# A minibinder against bacterial ribonuclease H

The starting design was a helical, 91-residue minibinder modelled against bacterial ribonuclease H, with its second and third helices lying along the target.

Target sequence: MKDILYLFTDSSVNPQTKIAYGSYLYLSEKQINANDTSYLIKNKRFSNTSSTLAELQILLFALKEKELSSYTLVIYTDCQNIIGLNNRRSKFEQNDYYSKSNKKIKNHLYYKEFFTLFDAIDCSFIKVKGHKKTAEKSSIDRIFSLVDKNAREHLRSEFLQEK

Starting design: SSGLNLEGLSPEENRTARRIAAEQERNDAKVDALEARVRFLKVPNTEHVMRALDQARAQRPALRNVRLLIAVAQQLTQGLAERQEEQRRRQ

This is the structural model for those sequences.
């Protein structure tokens, strides 16, 4: 069994400007039980995007930032569209990513990249429920909230610094 | 003979369906056994294993994800058991 590595991803998008910040956090088994992991959170700015696309963009970025072949990767996300992508793969590939309107579906290149990385990495997804009451939050929920907060704070800071 | 079952599947399709169903049943049993083992240990820090087991149930038809989630849960459960045994030796 390969060593287990945890990945948390989330994003925050301003729908008017279409600017997003994605945040991600890699934790080893030993690190996931540590008291403070916020200093390990990394982020990336995306432009001309949406809430759904930004979630995928930060995941793909994070998967390419680290050599993962030696790990079993457990990915925490609140994005159902990511969790469900593999169920849609056969239909996408059967139709060569064309819609009924005879155009390639939007974002098909990102979906192809996702499937390429998914084939190369031993990874699985665990959904984190959003909007839990504070009393119901586990340690995993608290870690995910730090990642969410990092994305939101960087997005907010950009507006305060723009001319 | 035709080899078709009542569902109109060819012999090859029927073998595939039985294999998939058998794996799903084995996965269900592994999830239930791991959950029971973790609860029996009565140790802290079980959240990661319990979440992996819950997701294995929620993703039941996605056999690759379920296999990996079960493997993760098995490894985490063994780590919990080893930590408990180490603490017991320290008295």

All structures and binding effects described here came from computation, and none was measured.

Binder helix 3 laid L68, L69, V72 and L76 across target strands bearing I4, V74, S124 and I126. On binder helix 2, E47, H48 and R51 gathered around target I140 and its polar neighbours. Each mutant was built on and compared with the template, meaning the best design up to that point. Edits always refer to the binder.

## E47Y and Q75D

Binder E47 hydrogen-bonded to target S138 and S139 and touched I140, while binder Q75 rested on target M1 and I4. The thing to know about E47Y with Q75D is that it weakened the predicted interaction.

No reliable pose emerged, and the template stayed. Tyrosine may have fitted the serine site poorly, or aspartate may have put charge against nonpolar side chains.

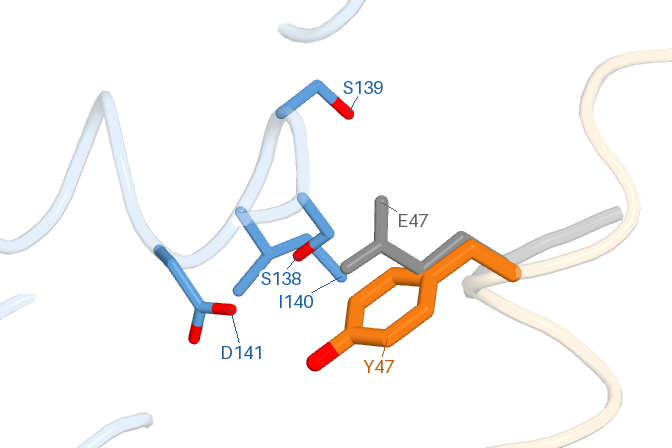
E47Y overlaid on the template pose near target S138, S139 and I140, with the old side chain gray, the new one orange and target residues blue. Only one of the repeated predictions is pictured each time, with dashes for its possible hydrogen bonds; a bond that most other predictions lack is treated as absent in the text.

## H48S and R51I

On helix 2, H48 touched target I32 and I140, and binder R51 formed a salt bridge with target D141 and a hydrogen bond with S138. With H48S and R51I made, the binder was predicted to bind worse.

The mutant could not be placed with confidence and was dropped. Serine offers less packing surface and isoleucine cannot form a salt bridge, so either could have contributed.

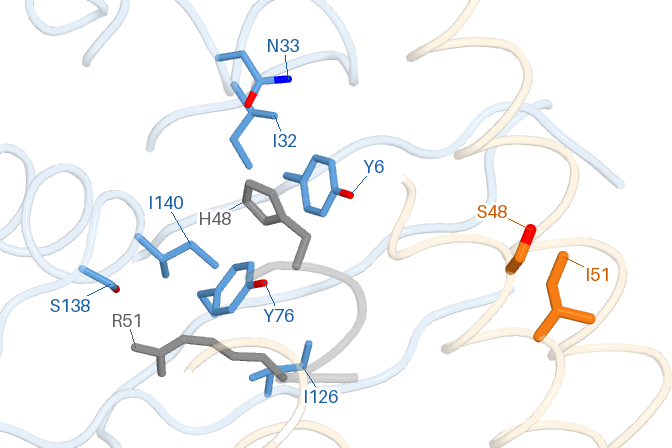
H48S and R51I on the template pose, near target I32, S138 and I140.

## L68A

L68, on helix 3, pressed against target T72, D122, C123 and S124. For the binder carrying L68A, predicted association was strongly favored over the template.

Alanine touched only target S124, but binder H48, Q55 and Q59 gained contacts with target Y6, K127 and I83, respectively. The leucine may have been too bulky to let the rest of the binder settle against the target. This mutant became the template.

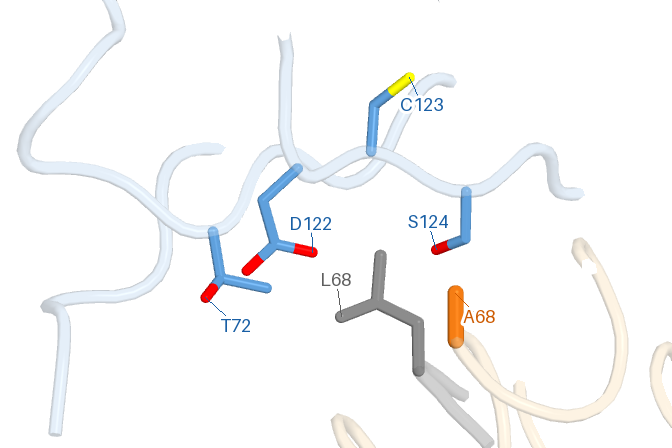
L68A beside target T72, D122, C123 and S124.

## Q59N and L69M

Binder loop residue Q59 touched target I83 and hydrogen-bonded to the F125 backbone, while L69 on helix 3 lay against target S124 and I126. Together, Q59N and L69M greatly weakened the modelled interaction.

The pair gave no dependable pose and was discarded. Asparagine may have fallen short of the backbone, or flexible methionine may have replaced branched leucine poorly.

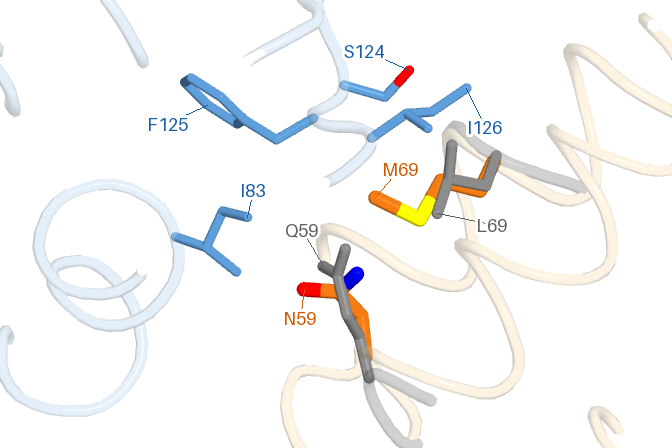
Q59N and L69M on the template pose, near target I83, S124, F125 and I126.

## L69A

This edit shortened the binder leucine that covered target S124 and I126. With L69A alone, the binder was expected to bind far worse.

Its placement was uncertain, and leucine was kept. Unlike its neighbour at position 68, this side chain probably supplied hydrophobic packing that a methyl group could not replace.

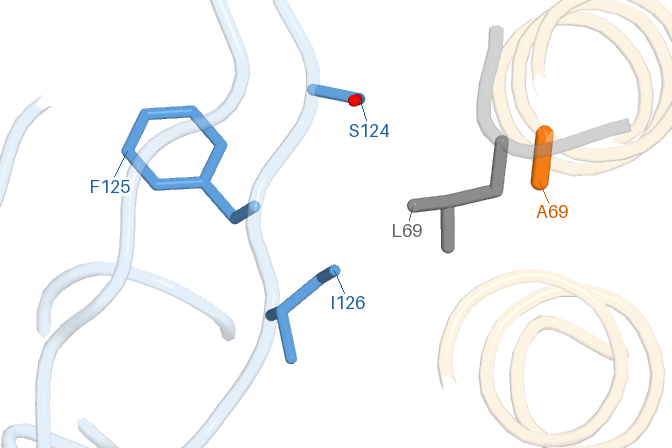
L69A on the template pose, facing target S124, F125 and I126.

## A62D

A62, in the binder loop before helix 3, only grazed target N87. For the binder carrying A62D, computed association was favored over the template.

Aspartate made fuller contact with target N87. Binder Q59 moved its hydrogen bond from the backbone of target F125 to that of I83, binder E47 gained one to the target S139 backbone, and binder Q55 lost its packing against target K127. A larger, polar side chain plausibly suited the asparagine, though these shifts may also have mattered. A62D was carried forward.

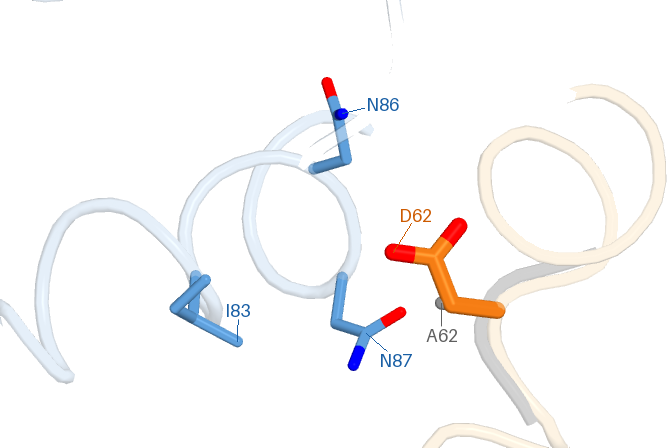
A62D beside target I83, N86 and N87.

## A52D

A52, on helix 2, made glancing contact with target I126. The main point about A52D is that it sharply weakened the predicted interaction.

No trustworthy pose was found, and alanine stayed. A carboxylate beside isoleucine would probably shed water without adequate compensation, and it may also have lacked room.

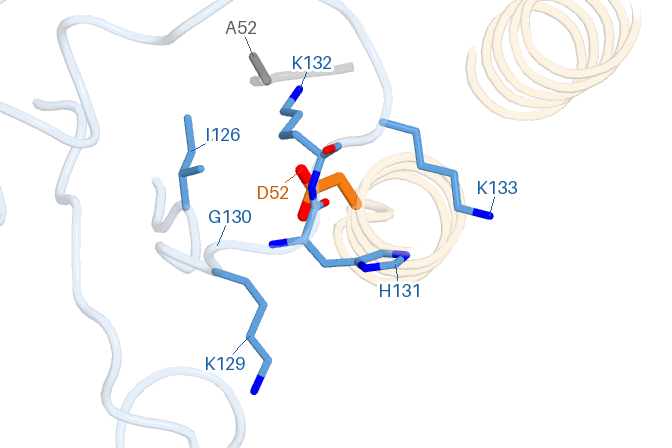
A52D on the template pose, near target I126, K129 and K132.

## D54N

D54, also on helix 2, had no persistent contact with the target. With D54N made, the binder was predicted to bind about equally well.

Asparagine likewise found no partner, which suggested that this charge mattered little. Among the shifts elsewhere, binder R64 gained a salt bridge to target D119 but approached the like charge of target R89. The template was unchanged.

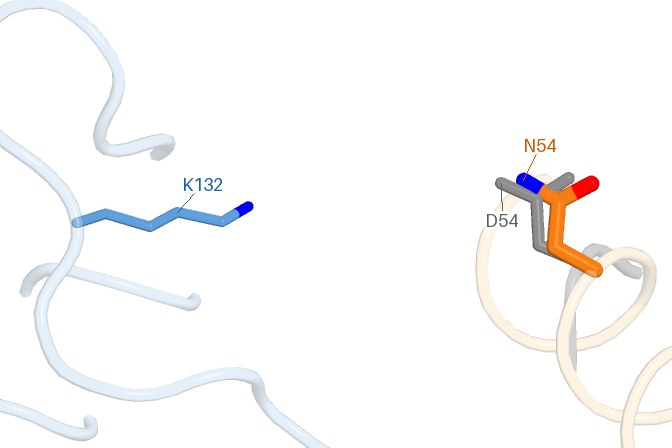
D54N shown with target K132.

## Q75L

Binder Q75 lay against target M1 and I4 and, in this template, hydrogen-bonded to the target K2 backbone. For the binder carrying Q75L, modelled association was strongly disfavored relative to the template.

The mutant lacked a credible pose and was set aside. Leucine retains nonpolar surface but cannot hydrogen-bond, so the amide probably helped hold the target's N-terminus.

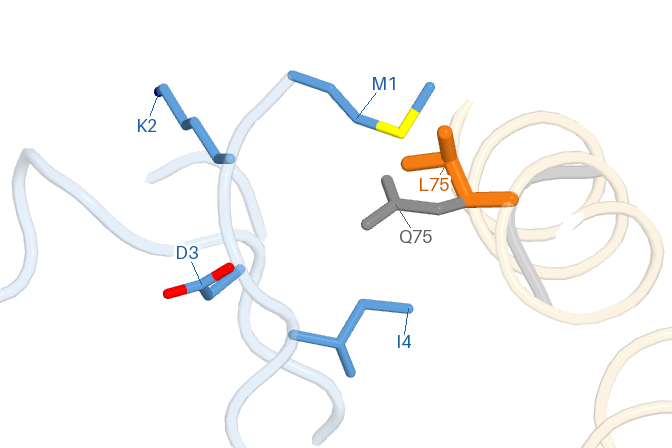
Q75L on the template pose, near target M1, K2 and I4.

## R51W and R64L

Binder R51 paired with target D141, while R64 on helix 3 touched target F118 and hydrogen-bonded to the backbones of target F118, I121 and C123. Combining R51W and R64L greatly weakened the computed interaction.

No clear binding mode remained, and both arginines were kept. Losing either set of polar contacts could explain the result, as could the bulk of tryptophan.

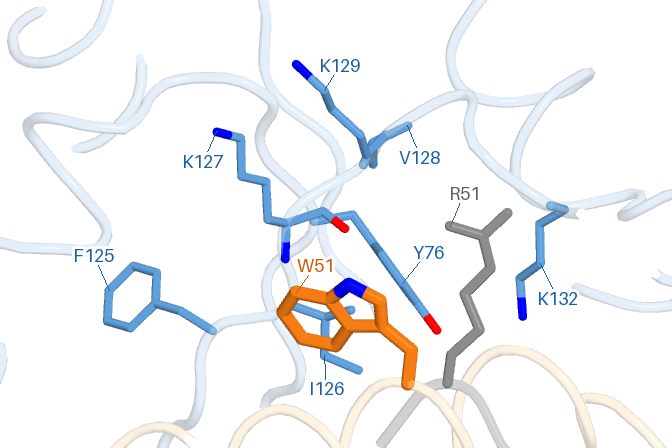
R51W on the template pose, near target Y76, I126 and K132.

## E47H and L76A

Binder E47 hydrogen-bonded to the backbone of target S139 and I140, and L76 on helix 3 touched target I4. With E47H and L76A made, the binder was expected to bind much worse.

The pose was unresolved and the pair was dropped. Histidine may have been a poor substitute for a carboxylate at the start of a target helix, while alanine may have left target I4 uncovered.

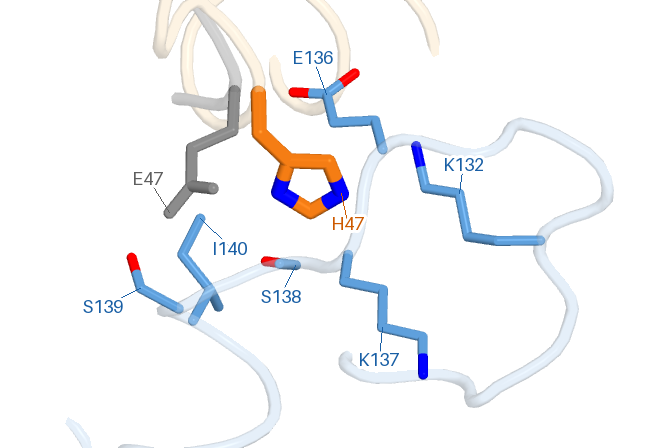
E47H on the template pose, near target S138, S139 and I140.

## H48L and P61D

Binder H48 sat among target Y6, I32, Y76 and I140, hydrogen-bonding to Y76, whereas binder loop residue P61 had no lasting target contact. For the binder carrying H48L and P61D, predicted association was favored over the template.

Leucine nestled against target Y6, E29, I32 and I140, while the aspartate made no steady contact. Binder N45 gained hydrogen bonds to target E29 and N33, and binder R51 reached target Y76, although binder E47, Q59 and R64 each lost a bond to the target backbone. Leucine plausibly suited this largely hydrophobic patch, but an effect of P61D on the loop could not be excluded. Both edits entered the template.

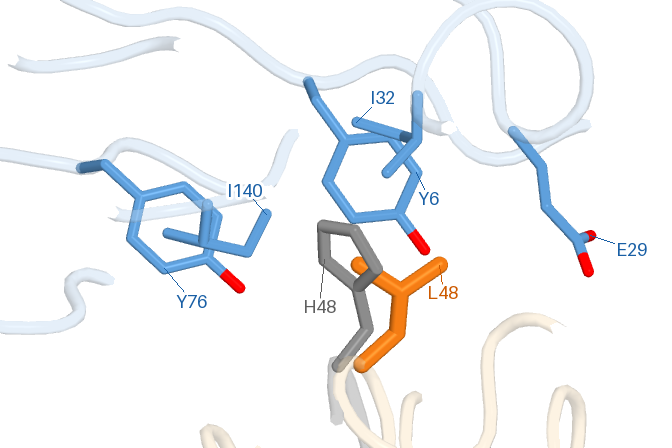
H48L among target Y6, E29, I32, Y76 and I140.

## Q55W

Q55, on helix 2, touched target I126 and hydrogen-bonded to the target K127 backbone. The thing to know about Q55W is that it left the predicted interaction about the same.

Tryptophan lay against both residues without that bond, and binder N45 lost its hydrogen bonds to the target. Added packing may have offset the polar losses. The edit was not adopted.

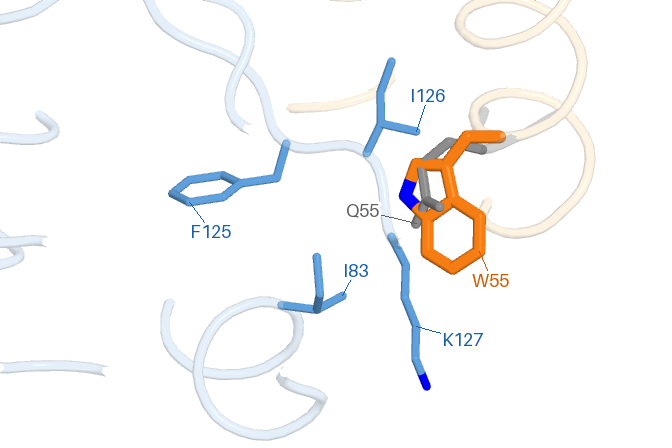
Q55W beside target I83, F125, I126 and K127.

## E47T and N65L

Binder E47 bonded to target S138 and S139, while N65 on helix 3 touched target S124 and hydrogen-bonded to the F125 backbone. With E47T and N65L made, the binder was predicted to bind far worse.

No convincing pose resulted, and the template stood. Threonine probably lacked the reach of glutamate, and a leucine side chain cannot hydrogen-bond to a strand, but the two effects were not separated.

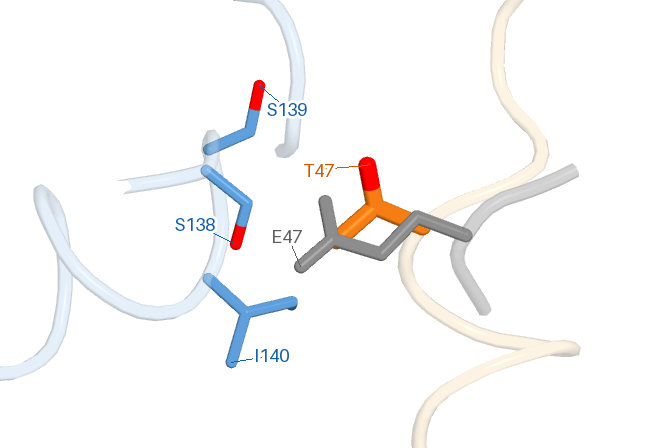
E47T on the template pose, near target S138, S139 and I140.

## Q55S

This edit shortened the binder glutamine that reached target I126 and the K127 backbone. For the binder carrying Q55S, computed association was on par with the template.

Serine still touched target I126 but lost the backbone bond, and binder N45 again lost its bonds. With both large and small replacements tolerated, position 55 appeared to contribute little that was specific. Glutamine was retained.

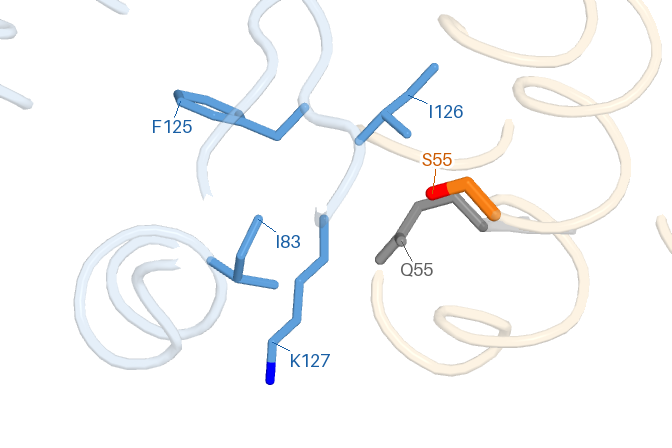
Q55S beside target I83, F125, I126 and K127.

## The design carrying H48L, P61D, A62D and L68A

The best design combined these four edits and was predicted to bind far better than the start.

Final sequence: SSGLNLEGLSPEENRTARRIAAEQERNDAKVDALEARVRFLKVPNTELVMRALDQARAQRDDLRNVRALIAVAQQLTQGLAERQEEQRRRQ

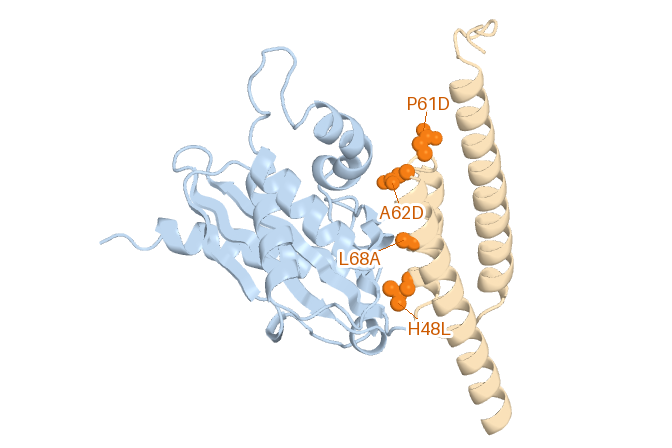
The whole final complex, with the target pale blue, the binder pale orange and side chains that differ from the start as orange spheres.

## What the target wants from a binder

Along the target's strands, the predictions favored a small residue at binder position 68, leucine at 69 against target I126, and glutamine at 75 to reach the target K2 backbone. They also favored aspartate at binder position 62 beside target N87. Single edits supported each of these choices.

Around target I140, the favored binder residues were E47 for hydrogen bonds, L48 for hydrophobic packing and R51 for the salt bridge to target D141. That evidence came from paired edits and was less certain, as was the case for binder D61, R64, N65 and L76.

Binder positions 54 and 55 tolerated the replacements tried. The predictions argued against leucine's bulk at 68, trimming 69, placing aspartate at 52, and trading the hydrogen-bonding amide at 75 for a nonpolar side chain.